# Designing a minibinder for 2-nitropropane dioxygenase

The target is 2-nitropropane dioxygenase from the Terrabacteria group.

Target sequence: MLTTQITQTYHLTTPIISAGMAFVATPKLAAAVSNAGGMGTFSAFMSPPEELRALIRQTRSLSDRPFGIDFITAAANDDHIAICMAERVPVVIFFWSFPPLDWVTQLQNAGVKVWMQVGSLAEATQAKAQGFDAIIAQGQEGGGHNRSEASIFSLLPAICREVAPIPVIAAGGIIDGRGLVAALALGAEAVWCGTRFLASEEAYAHPEYKARVVTATVGDTTRTTLFGPEMPGQLMRVLRNLAVNQWGDRVADATKHGPTQPAIGSTILGGQALPMPKFSAILPTPDTSGDFEEMCLTAGESSGNITAIKSARDILWEMENEALDLLTYRLQAITKEQNLMAAG

Starting binder: MITEEEIEEGAEEFEERLEKILEKANDPNFPENPPDIALELFELFVFFVFFVDDVEREGIGGGPFDEKREKYQELVDWWMDLLEKLMKKLRQ

This is the structural model for those sequences.
Amino acid sequence: MLTTQITQTYHLTTPIISAGMAFVATPKLAAAVSNAGGMGTFSAFMSPPEELRALIRQTRSLSDRPFGIDFITAAANDDHIAICMAERVPVVIFFWSFPPLDWVTQLQNAGVKVWMQVGSLAEATQAKAQGFDAIIAQGQEGGGHNRSEASIFSLLPAICREVAPIPVIAAGGIIDGRGLVAALALGAEAVWCGTRFLASEEAYAHPEYKARVVTATVGDTTRTTLFGPEMPGQLMRVLRNLAVNQWGDRVADATKHGPTQPAIGSTILGGQALPMPKFSAILPTPDTSGDFEEMCLTAGESSGNITAIKSARDILWEMENEALDLLTYRLQAITKEQNLMAAG
Amino acid sequence: MITEEEIEEGAEEFEERLEKILEKANDPNFPENPPDIALELFELFVFFVFFVDDVEREGIGGGPFDEKREKYQELVDWWMDLLEKLMKKLRQ
């Protein structure tokens, strides 16, 4: 069993955490990951406070294990925080902007652990100063919204040294036991996986979206500001498709002409059927229909190494066993081969 | 770099767009199934969320703009209440 500061503090059997992916990371996915011995995270993006309470209760109906709630900070309010305290949520994660300091202290005083996701050394230094219980370091490899300054291989050791002794959780490009061992070797206490769990049975993503992750090859993602003209200039890592290939170098043109283009499909958002505009940042869910070559398909660089859709349980089991196999046999075999030659 | 003028302009744009949504939602001739309102609410919500992020990224959130951040949080509160009410209305 892999034992880290994170597994000990949060009572996990493996240091693997599923990311709170907007649209995709529902209570079903979070519960499945937590039941398998990691920690699941669901997204509270666009959830009003009463919906948040319902999502918490739903998660608990499916699992008695620890879980987290991911907030885009600016979309949270005092009622969200009060609900997290009243429901005694195990972990609250803030992403994209820093929360007010009094939210962090209120949550911590109520026994709620508070994490911050960062993409730079400067942000990590600020997170340390504000006293978060853990810091998620997202490298440029990460799917979805991503303004990270460096790859995880470089970013992670720097952040670990800067924020010690706060545990650091590695995010971006980690989909298997090799990535897990590499992250631990670089100083991480756990891994935060988005794309690997996007390609899971439990993820609330359209089957074509999951299939595109599985069929991707290395180099099939890019960071772009093409999607979400309502939030201009915000970088996302997405799978390359016809929209990206045609418009990725012409974002100013895309932004100007997108509102006049035909809808590229339809979906359900907030219980309401609506057309999907061209270049929308709305991700395809099981309720979505339309042209996936035109849609925003966020995914990390490691998509090229994901070859199958699997249950959350099988993903965790395989990652843990591959990590243990690498530590126990592959690295030992490298040392044994050298020792046998010397003894010979 | 975002300026104080750009922050004020962003807040004004948010309020203007929200008022237009409210006018549509309260129009007695409002369509029975108004997908445009839901899409406009989504787009306005995303605009607001990332506008606040731009303010925070420039380091303004911990300094002289803390009071402006509280104003924006009040708008988030109002937005969430409005979204919940509108979703109930559209589900009928």
């Amino acid at each position: 069993m892999l034992t880290t500061q994170i597994t000990q503090t949060y009572h996990l059997t493996t240091p693997i955490i599923s990311a709170g992916m907007a649209f995709v990371a529902t209570p079903k996915l979070a519960a499945a990951v937590s039941n398998a011995g990691g920690m699941g995270t669901f997204s509270a993006f666009m959830s009003p406070p009463e919906e948040l309470r319902a999502l918490i209760r739903q998660t608990r109906s499916l699992s008695d294990r620890p879980f987290g709630i991911d907030f885009i900070t600016a979309a949270a309010n005092d009622d969200h925080i009060a609900i997290c305290m009243a429901e005694r949520v195990p972990v609250v994660i803030f992403f994209w902007s820093f929360p007010p300091l009094d939210w962090v202290t209120q949550l911590q005083n109520a026994g709620v652990k508070v994490w911050m996701q960062v993409g730079s050394l400067a942000e990590a230094t600020q997170a340390k100063a504000q006293g978060f219980d853990a810091i998620i370091a997202q490298g440029q490899e990460g799917g979805g919204h991503n303004r990270s300054e460096a790859s995880i291989f470089s970013l992670l050791p720097a952040i670990c040294r800067e924020v010690a002794p706060i545990p650091v959780i590695a995010a971006g490009g980690i989909i298997d036991g090799r990535g897990l061992v590499a992250a631990l070797a670089l100083g991480a206490e756990a891994v935060w996986c988005g794309t690997r769990f996007l390609a899971s049975e439990e993820a609330y993503a359209h089957p074509e979206y999951k299939a595109r992750v599985v069929t991707a090859t290395v180099g099939d993602t890019t960071r772009t500001t093409l999607f979400g003209p309502e939030m201009p200039g915000q970088l996302m890592r997405v799978l390359r498709n016809l929209a990206v290939n045609q418009w990725g170098d012409r974002v100013a043109d895309a932004t100007k002409h997108g509102p006049t283009q035909p809808a590229i499909g339809s979906t359900i958002l907030g219980g309401q059927a609506l057309p999907m505009p061209k270049f929308s940042a709305i991700l395809p869910t099981p309720d979505t229909s339309g042209d996936f070559e035109e849609m925003c398909l966020t995914a990390g660089e490691s998509s090229g190494n994901i070859t199958a859709i699997k249950s959350a349980r099988d993903i965790l089991w395989e990652m843990e066993n591959e990590a243990l196999d690498l530590l126990t046999y592959r690295l030992q075999a490298i040392t044994k081969e050298q020792n046998l030659m010397a003894a010979g | 770099m975002i300026t104080e003028e750009e922050i004020e302009e962003g807040a004004e744009e948010f309020e203007e767009r929200l008022e237009k949504i409210l006018e549509k939602a309260n129009d007695p001739n409002f369509p029975e199934n108004p997908p445009d309102i839901a899409l406009e609410l989504f787009e306005l919500f995303v605009f607001f969320v990332f506008f606040v992020d731009d303010v925070e990224r420039e380091g303004i959130g911990g300094g002289p703009f803390d009071e402006k951040r509280e104003k924006y949080q009040e708008l988030v509160d109002w937005w969430m209440d409005l979204l919940e009410k509108l979703m109930k209305k559209l589900r009928q």

All structures and binding effects described here are computed predictions, not laboratory measurements.

## Variant 1

The sequence containing P34T, V46Y, V49Y and F50Q is predicted to bind much more loosely than the starting design, which remains the incumbent. On the binder's second helix, Val46 originally rests against the target's Glu230 and Met231, Val49 against Ile72, Ala74 and Ala75, and Phe50 against Trp96, His145, Met231 and Gln234. The variant has no reliable pose. Tyrosines may crowd the valine sites, and glutamine removes an aromatic face, but these effects cannot be separated.

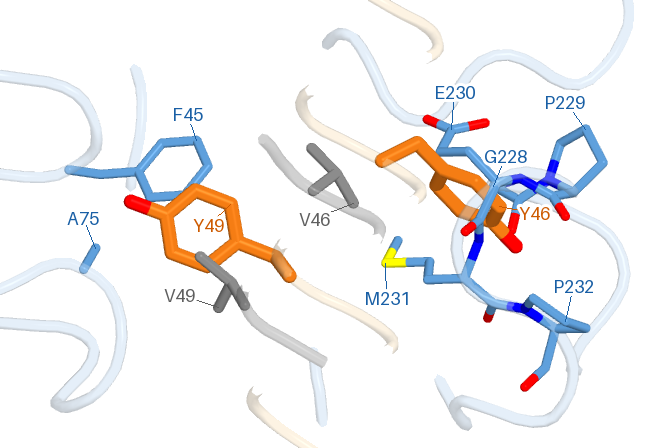
V46Y and V49Y overlaid on the earlier pose near target Ala75, Glu230 and Met231, with old side chains gray, new ones orange and target residues blue. The close-ups each come from a single predicted structure, whose polar contacts are dashed; the text follows the consensus of the predictions, so the two can differ.

## Variant 2

Consider F42M, F45W and R57H. Predicted affinity falls, and the incumbent stays. Binder Phe42 normally contacts the target's Phe23, Met46, Leu269 and Ile282, while binder Phe45 meets target Phe45, Met46 and Ala75. Binder Arg57 forms a salt bridge with target Glu123. The new contacts are uncertain, but reshaping two rings in a hydrophobic patch and losing that charge could each contribute.

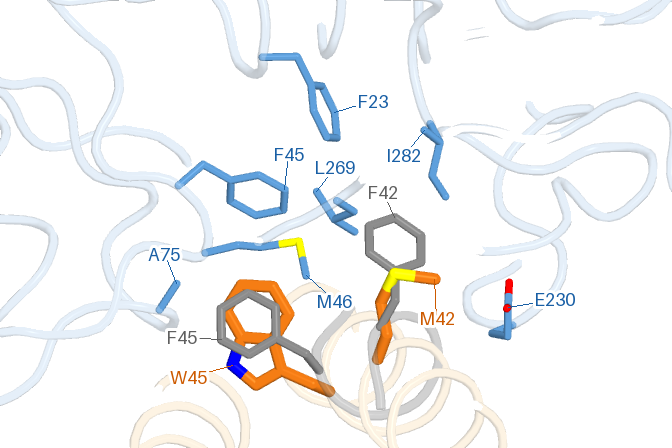
F42M and F45W beside target Phe23, Phe45, Met46 and Leu269.

## Variant 3

The modelled L39A complex binds less tightly than the incumbent and is discarded. Leu39, on the binder's second helix, lies against target Pro277. Alanine probably cannot reach that nonpolar ring, and the binder no longer has a dependable placement.

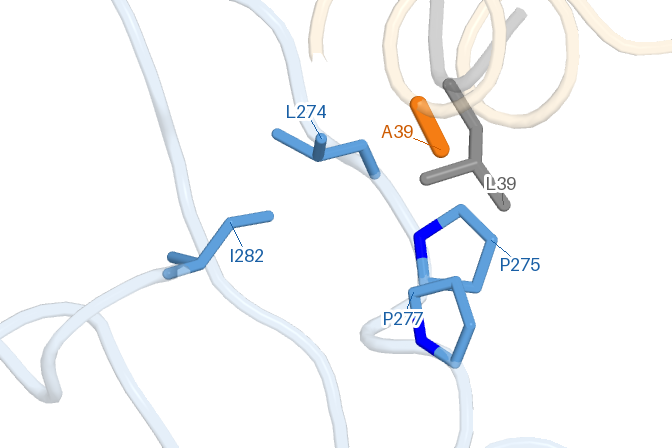
L39A with target Leu274, Pro277 and Ile282.

## Variant 4

The sequence containing P35M is expected to bind more loosely, so it is dropped. Binder Pro35 sits early in the second helix, against target Leu274. A long methionine may not fit there, although the pose is too uncertain to show a clash.

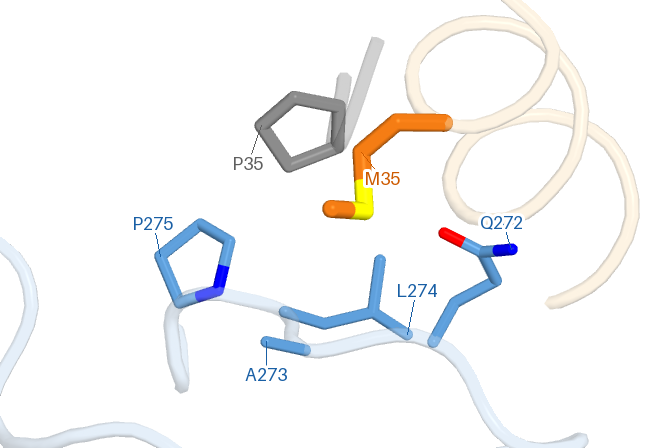
P35M alongside target residues Gln272 to Pro275.

## Variant 5

Consider E84D. Computed affinity is about unchanged, and the incumbent stands. On the binder's third helix, both glutamate and the shorter aspartate touch target Pro48, suggesting that the extra length matters little. A new contact between binder Leu90 and target Gln272 brings no evident benefit.

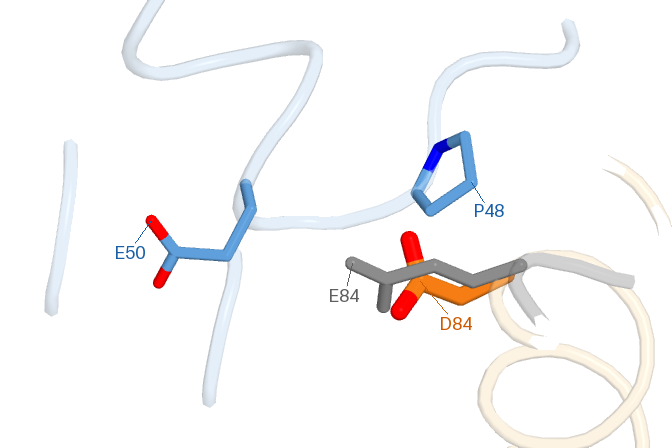
E84D near target Pro48 and Glu50.

## Variant 6

The F50G complex is predicted to bind less tightly than the incumbent and is set aside. Glycine removes the binder ring lying among target Trp96, His145, Met231 and Gln234, and no convincing pose remains. Lost packing is a likely cause, though glycine also tends to destabilize helices.

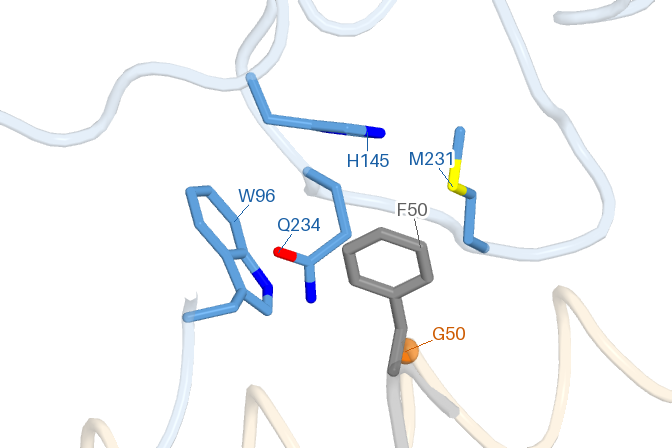
F50G overlaid on the earlier pose, with target Trp96, His145, Met231 and Gln234.

## Variant 7

The sequence containing A38M is predicted to bind much more tightly and becomes the incumbent. Like alanine, Met38 on the second helix touches target Gln272, but its backbone now also hydrogen-bonds to that residue.

Elsewhere, binder Phe42 gains contact with target Phe45, binder Met87 with target Pro48, and binder Leu90 with target Gln272. Binder Asp54 loses its hydrogen bond to target Gln234. The long, flexible methionine may fill spare room and help both helices settle.

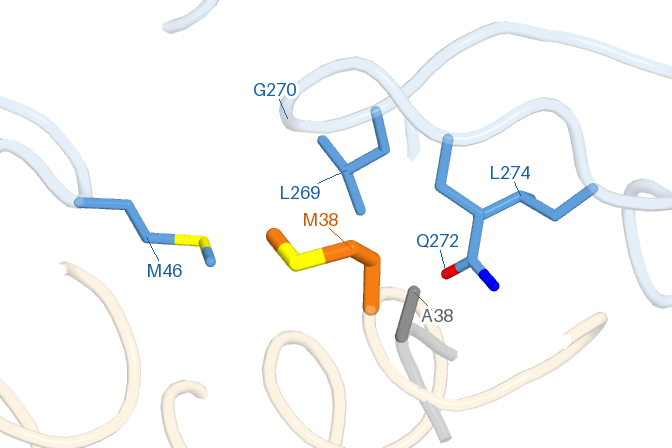
A38M with target Met46, Leu269, Gln272 and Leu274.

## Variant 8

Consider P35G, L83Y, E84S and L90I. Predicted affinity rises, and all four are carried forward. On the binder's third helix, Tyr83 keeps leucine's contacts with target Met46 and Pro48, Ile90 stays against target Gln272, and Ser84 withdraws almost entirely from Pro48. Binder Gly35 only grazes the target from Gln272 to Pro275, where proline had brushed Gln272.

Binder Pro34 now rests on target Gln272, and binder Asp54 regains its hydrogen bond, while Met38's backbone bond and Met87's contact with target Pro48 disappear. These exchanges do not clearly explain the gain.

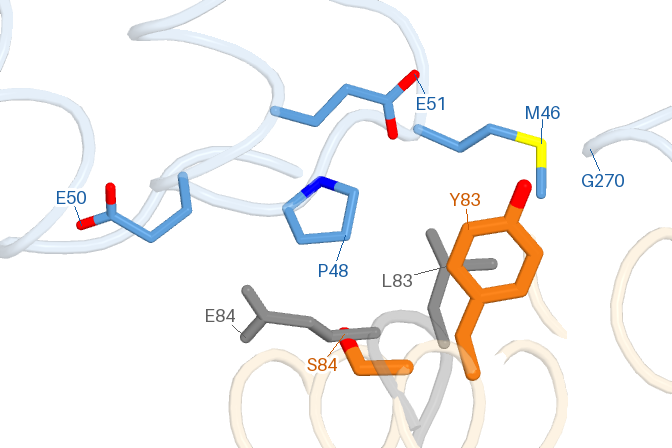
L83Y and E84S near target Met46, Pro48 and Glu51.

## Variant 9

The complex with L39N, F50K and I90L is predicted to bind far less tightly than the incumbent, which is retained. Binder Leu39 had covered target Leu274 and Pro277, and binder Phe50 had occupied the Trp96 site. The pose is now unresolved. Polar or charged side chains probably suit these sites poorly, consistent with the earlier losses on shortening either residue. I90L merely restores a previously tolerated leucine.

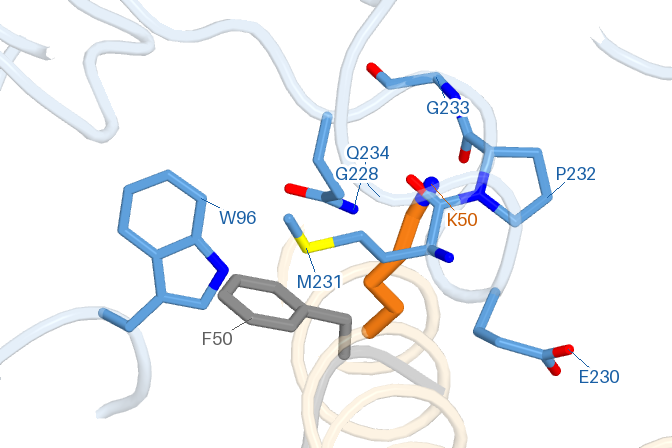
F50K overlaid on the earlier pose, near target Trp96, Met231 and Gln234.

## Variant 10

The sequence containing Q73T has roughly unchanged predicted binding and is not adopted. Gln73, on the binder's third helix, touches target Asn77 and hydrogen-bonds to Asp78. The shorter threonine loses that bond and only skims Asn77, so these polar contacts seem to contribute little.

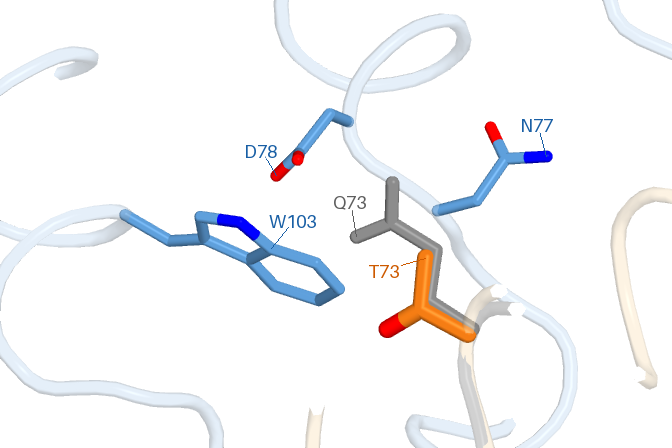
Q73T with target Asn77, Asp78 and Trp103.

## Variant 11

Consider L39H, E43D and F45M. Modelled affinity drops sharply, leaving the incumbent in place. Histidine puts a polar ring where binder Leu39 met target Leu274 and Pro277. Aspartate retains the negative charge that binder Glu43 held near target Glu230, and methionine removes the binder ring facing target Phe45. Poorer hydrophobic packing is plausible, but without a trustworthy pose no single cause stands out.

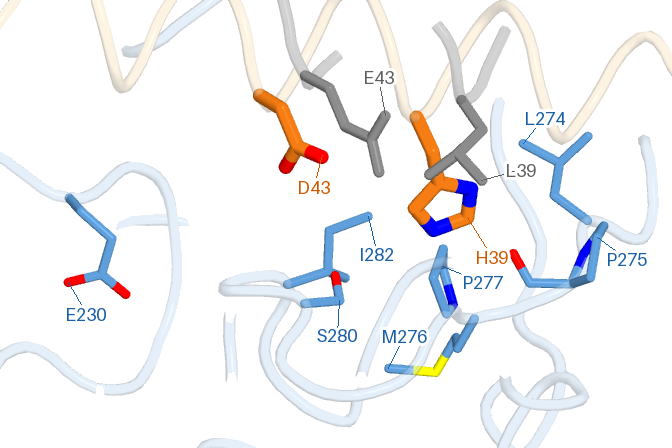
L39H and E43D near target Glu230, Leu274 and Pro277.

## Variant 12

The complex with V46L, V52T and M80Y is predicted to bind more tightly and takes over as incumbent. Binder Leu46 extends valine's contact with target Met231 to Phe45 and Glu230. Binder Thr52, like valine, rests on target Ala74.

On the third helix, Tyr80 keeps methionine's contacts with target Ser47 and Pro48, adds Met46, Ala75 and His80, and hydrogen-bonds to the backbone of Ala75. Tyrosine's broad ring and hydroxyl appear well suited here, though the gain belongs to the replacements jointly.

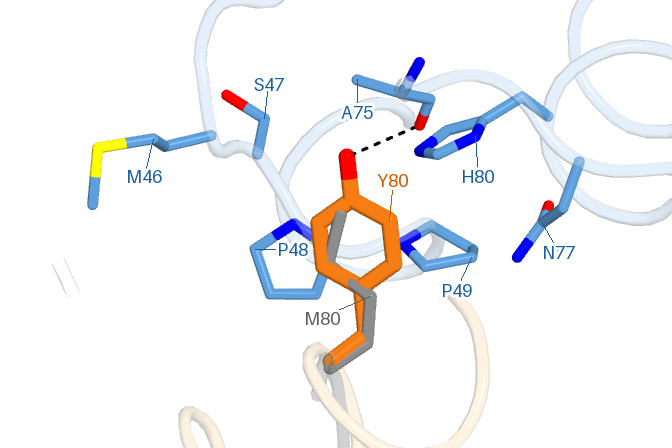
M80Y among target Met46, Ser47, Pro48, Ala75 and His80.

## Variant 13

The sequence containing L41A, E56M and M87L is expected to bind more tightly and becomes the incumbent. Binder position 41 makes no lasting target contact before or after. Binder Met56 keeps glutamate's contact with target Ser97 and also reaches Ala74, a nonpolar neighbor that may prefer an uncharged partner. Binder Leu87 stays against target Gly270 and adds Glu51, which now forms a salt bridge with binder Arg91. Any of these could help.

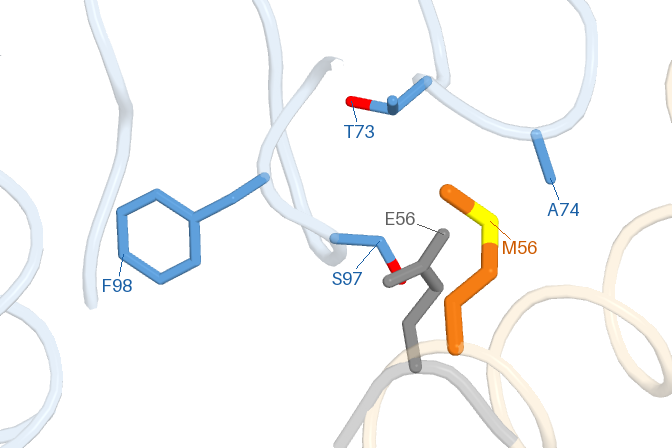
E56M near target Thr73, Ala74, Ser97 and Phe98.

## Variant 14

Consider P34Q, M38Y, F45Y and Y83N. Predicted affinity is greatly lowered, and none is kept. Binder Tyr38 preserves methionine's contacts with target Leu269 and Gln272, and binder Tyr45 keeps phenylalanine's partners while adding a hydrogen bond to the backbone of target Met46.

However, binder Gln34 largely loses proline's contact with target Gln272, and binder Asn83 scarcely reaches target Met46 and Pro48. Also gone are binder Asn33's hydrogen bond to Gln272, Tyr80's contact with Met46 and Leu87's with Glu51. Lost packing may outweigh the new bond.

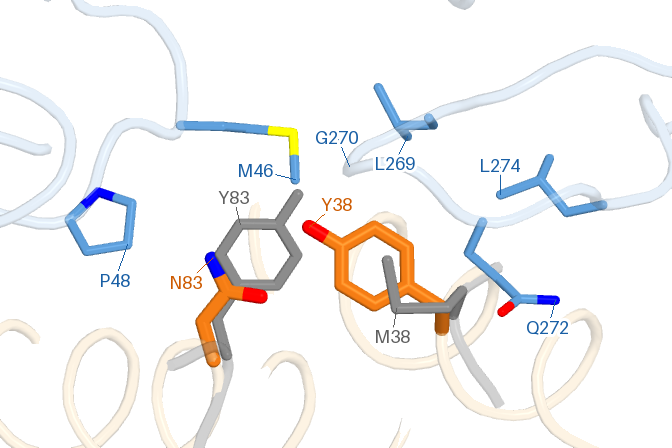
M38Y and Y83N with target Met46, Pro48, Leu269 and Gln272.

## What this target wants

Variant 13 is the best design overall, with a confidently modelled interface and far stronger predicted binding than the start.

Final binder: MITEEEIEEGAEEFEERLEKILEKANDPNFPENPGDIMLEAFELFLFFVFFTDDVMREGIGGGPFDEKREKYQELVDWWYDLYSKLLKKIRQ

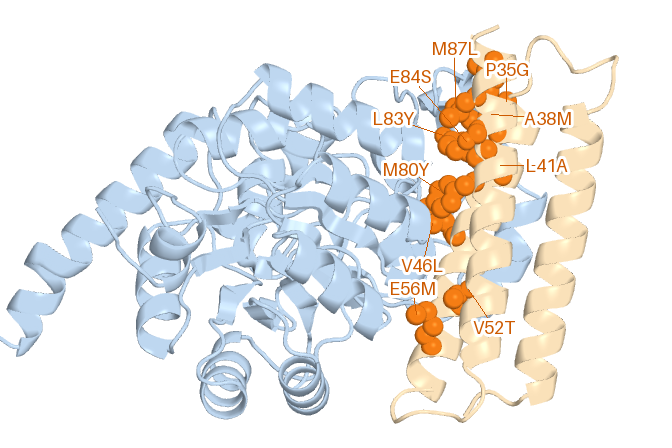
The final complex, with the target pale blue, the binder pale orange and side chains that differ from the start as orange spheres.

The predictions favor a hydrophobic face on the binder's second helix. Met38, the only gain isolated to one replacement, lies against target Leu269 and Gln272. Single replacements also support leucine at binder position 39, against target Pro277, and phenylalanine at 50, against target Trp96. Binder Phe42, Phe45, Leu46 and Val49 complete this face, with Met56 further along, though none was tested alone. Binder Asp53, never varied, adds hydrogen bonds to target Ser97 and a salt bridge to Arg147.

On the third helix, the favored combination puts tyrosines at 80 and 83 against target Met46 and Pro48, with Leu87 and Arg91 beside target Glu51. Binder positions 73 and 84 tolerate shorter polar residues.

The predictions argue against methionine at binder position 35 and against shrinking 39 or 50. More tentatively, they disfavor polar residues at 39 and 50, small polar ones at 83, tyrosines at 46 and 49, and replacing the phenylalanines at 42 and 45.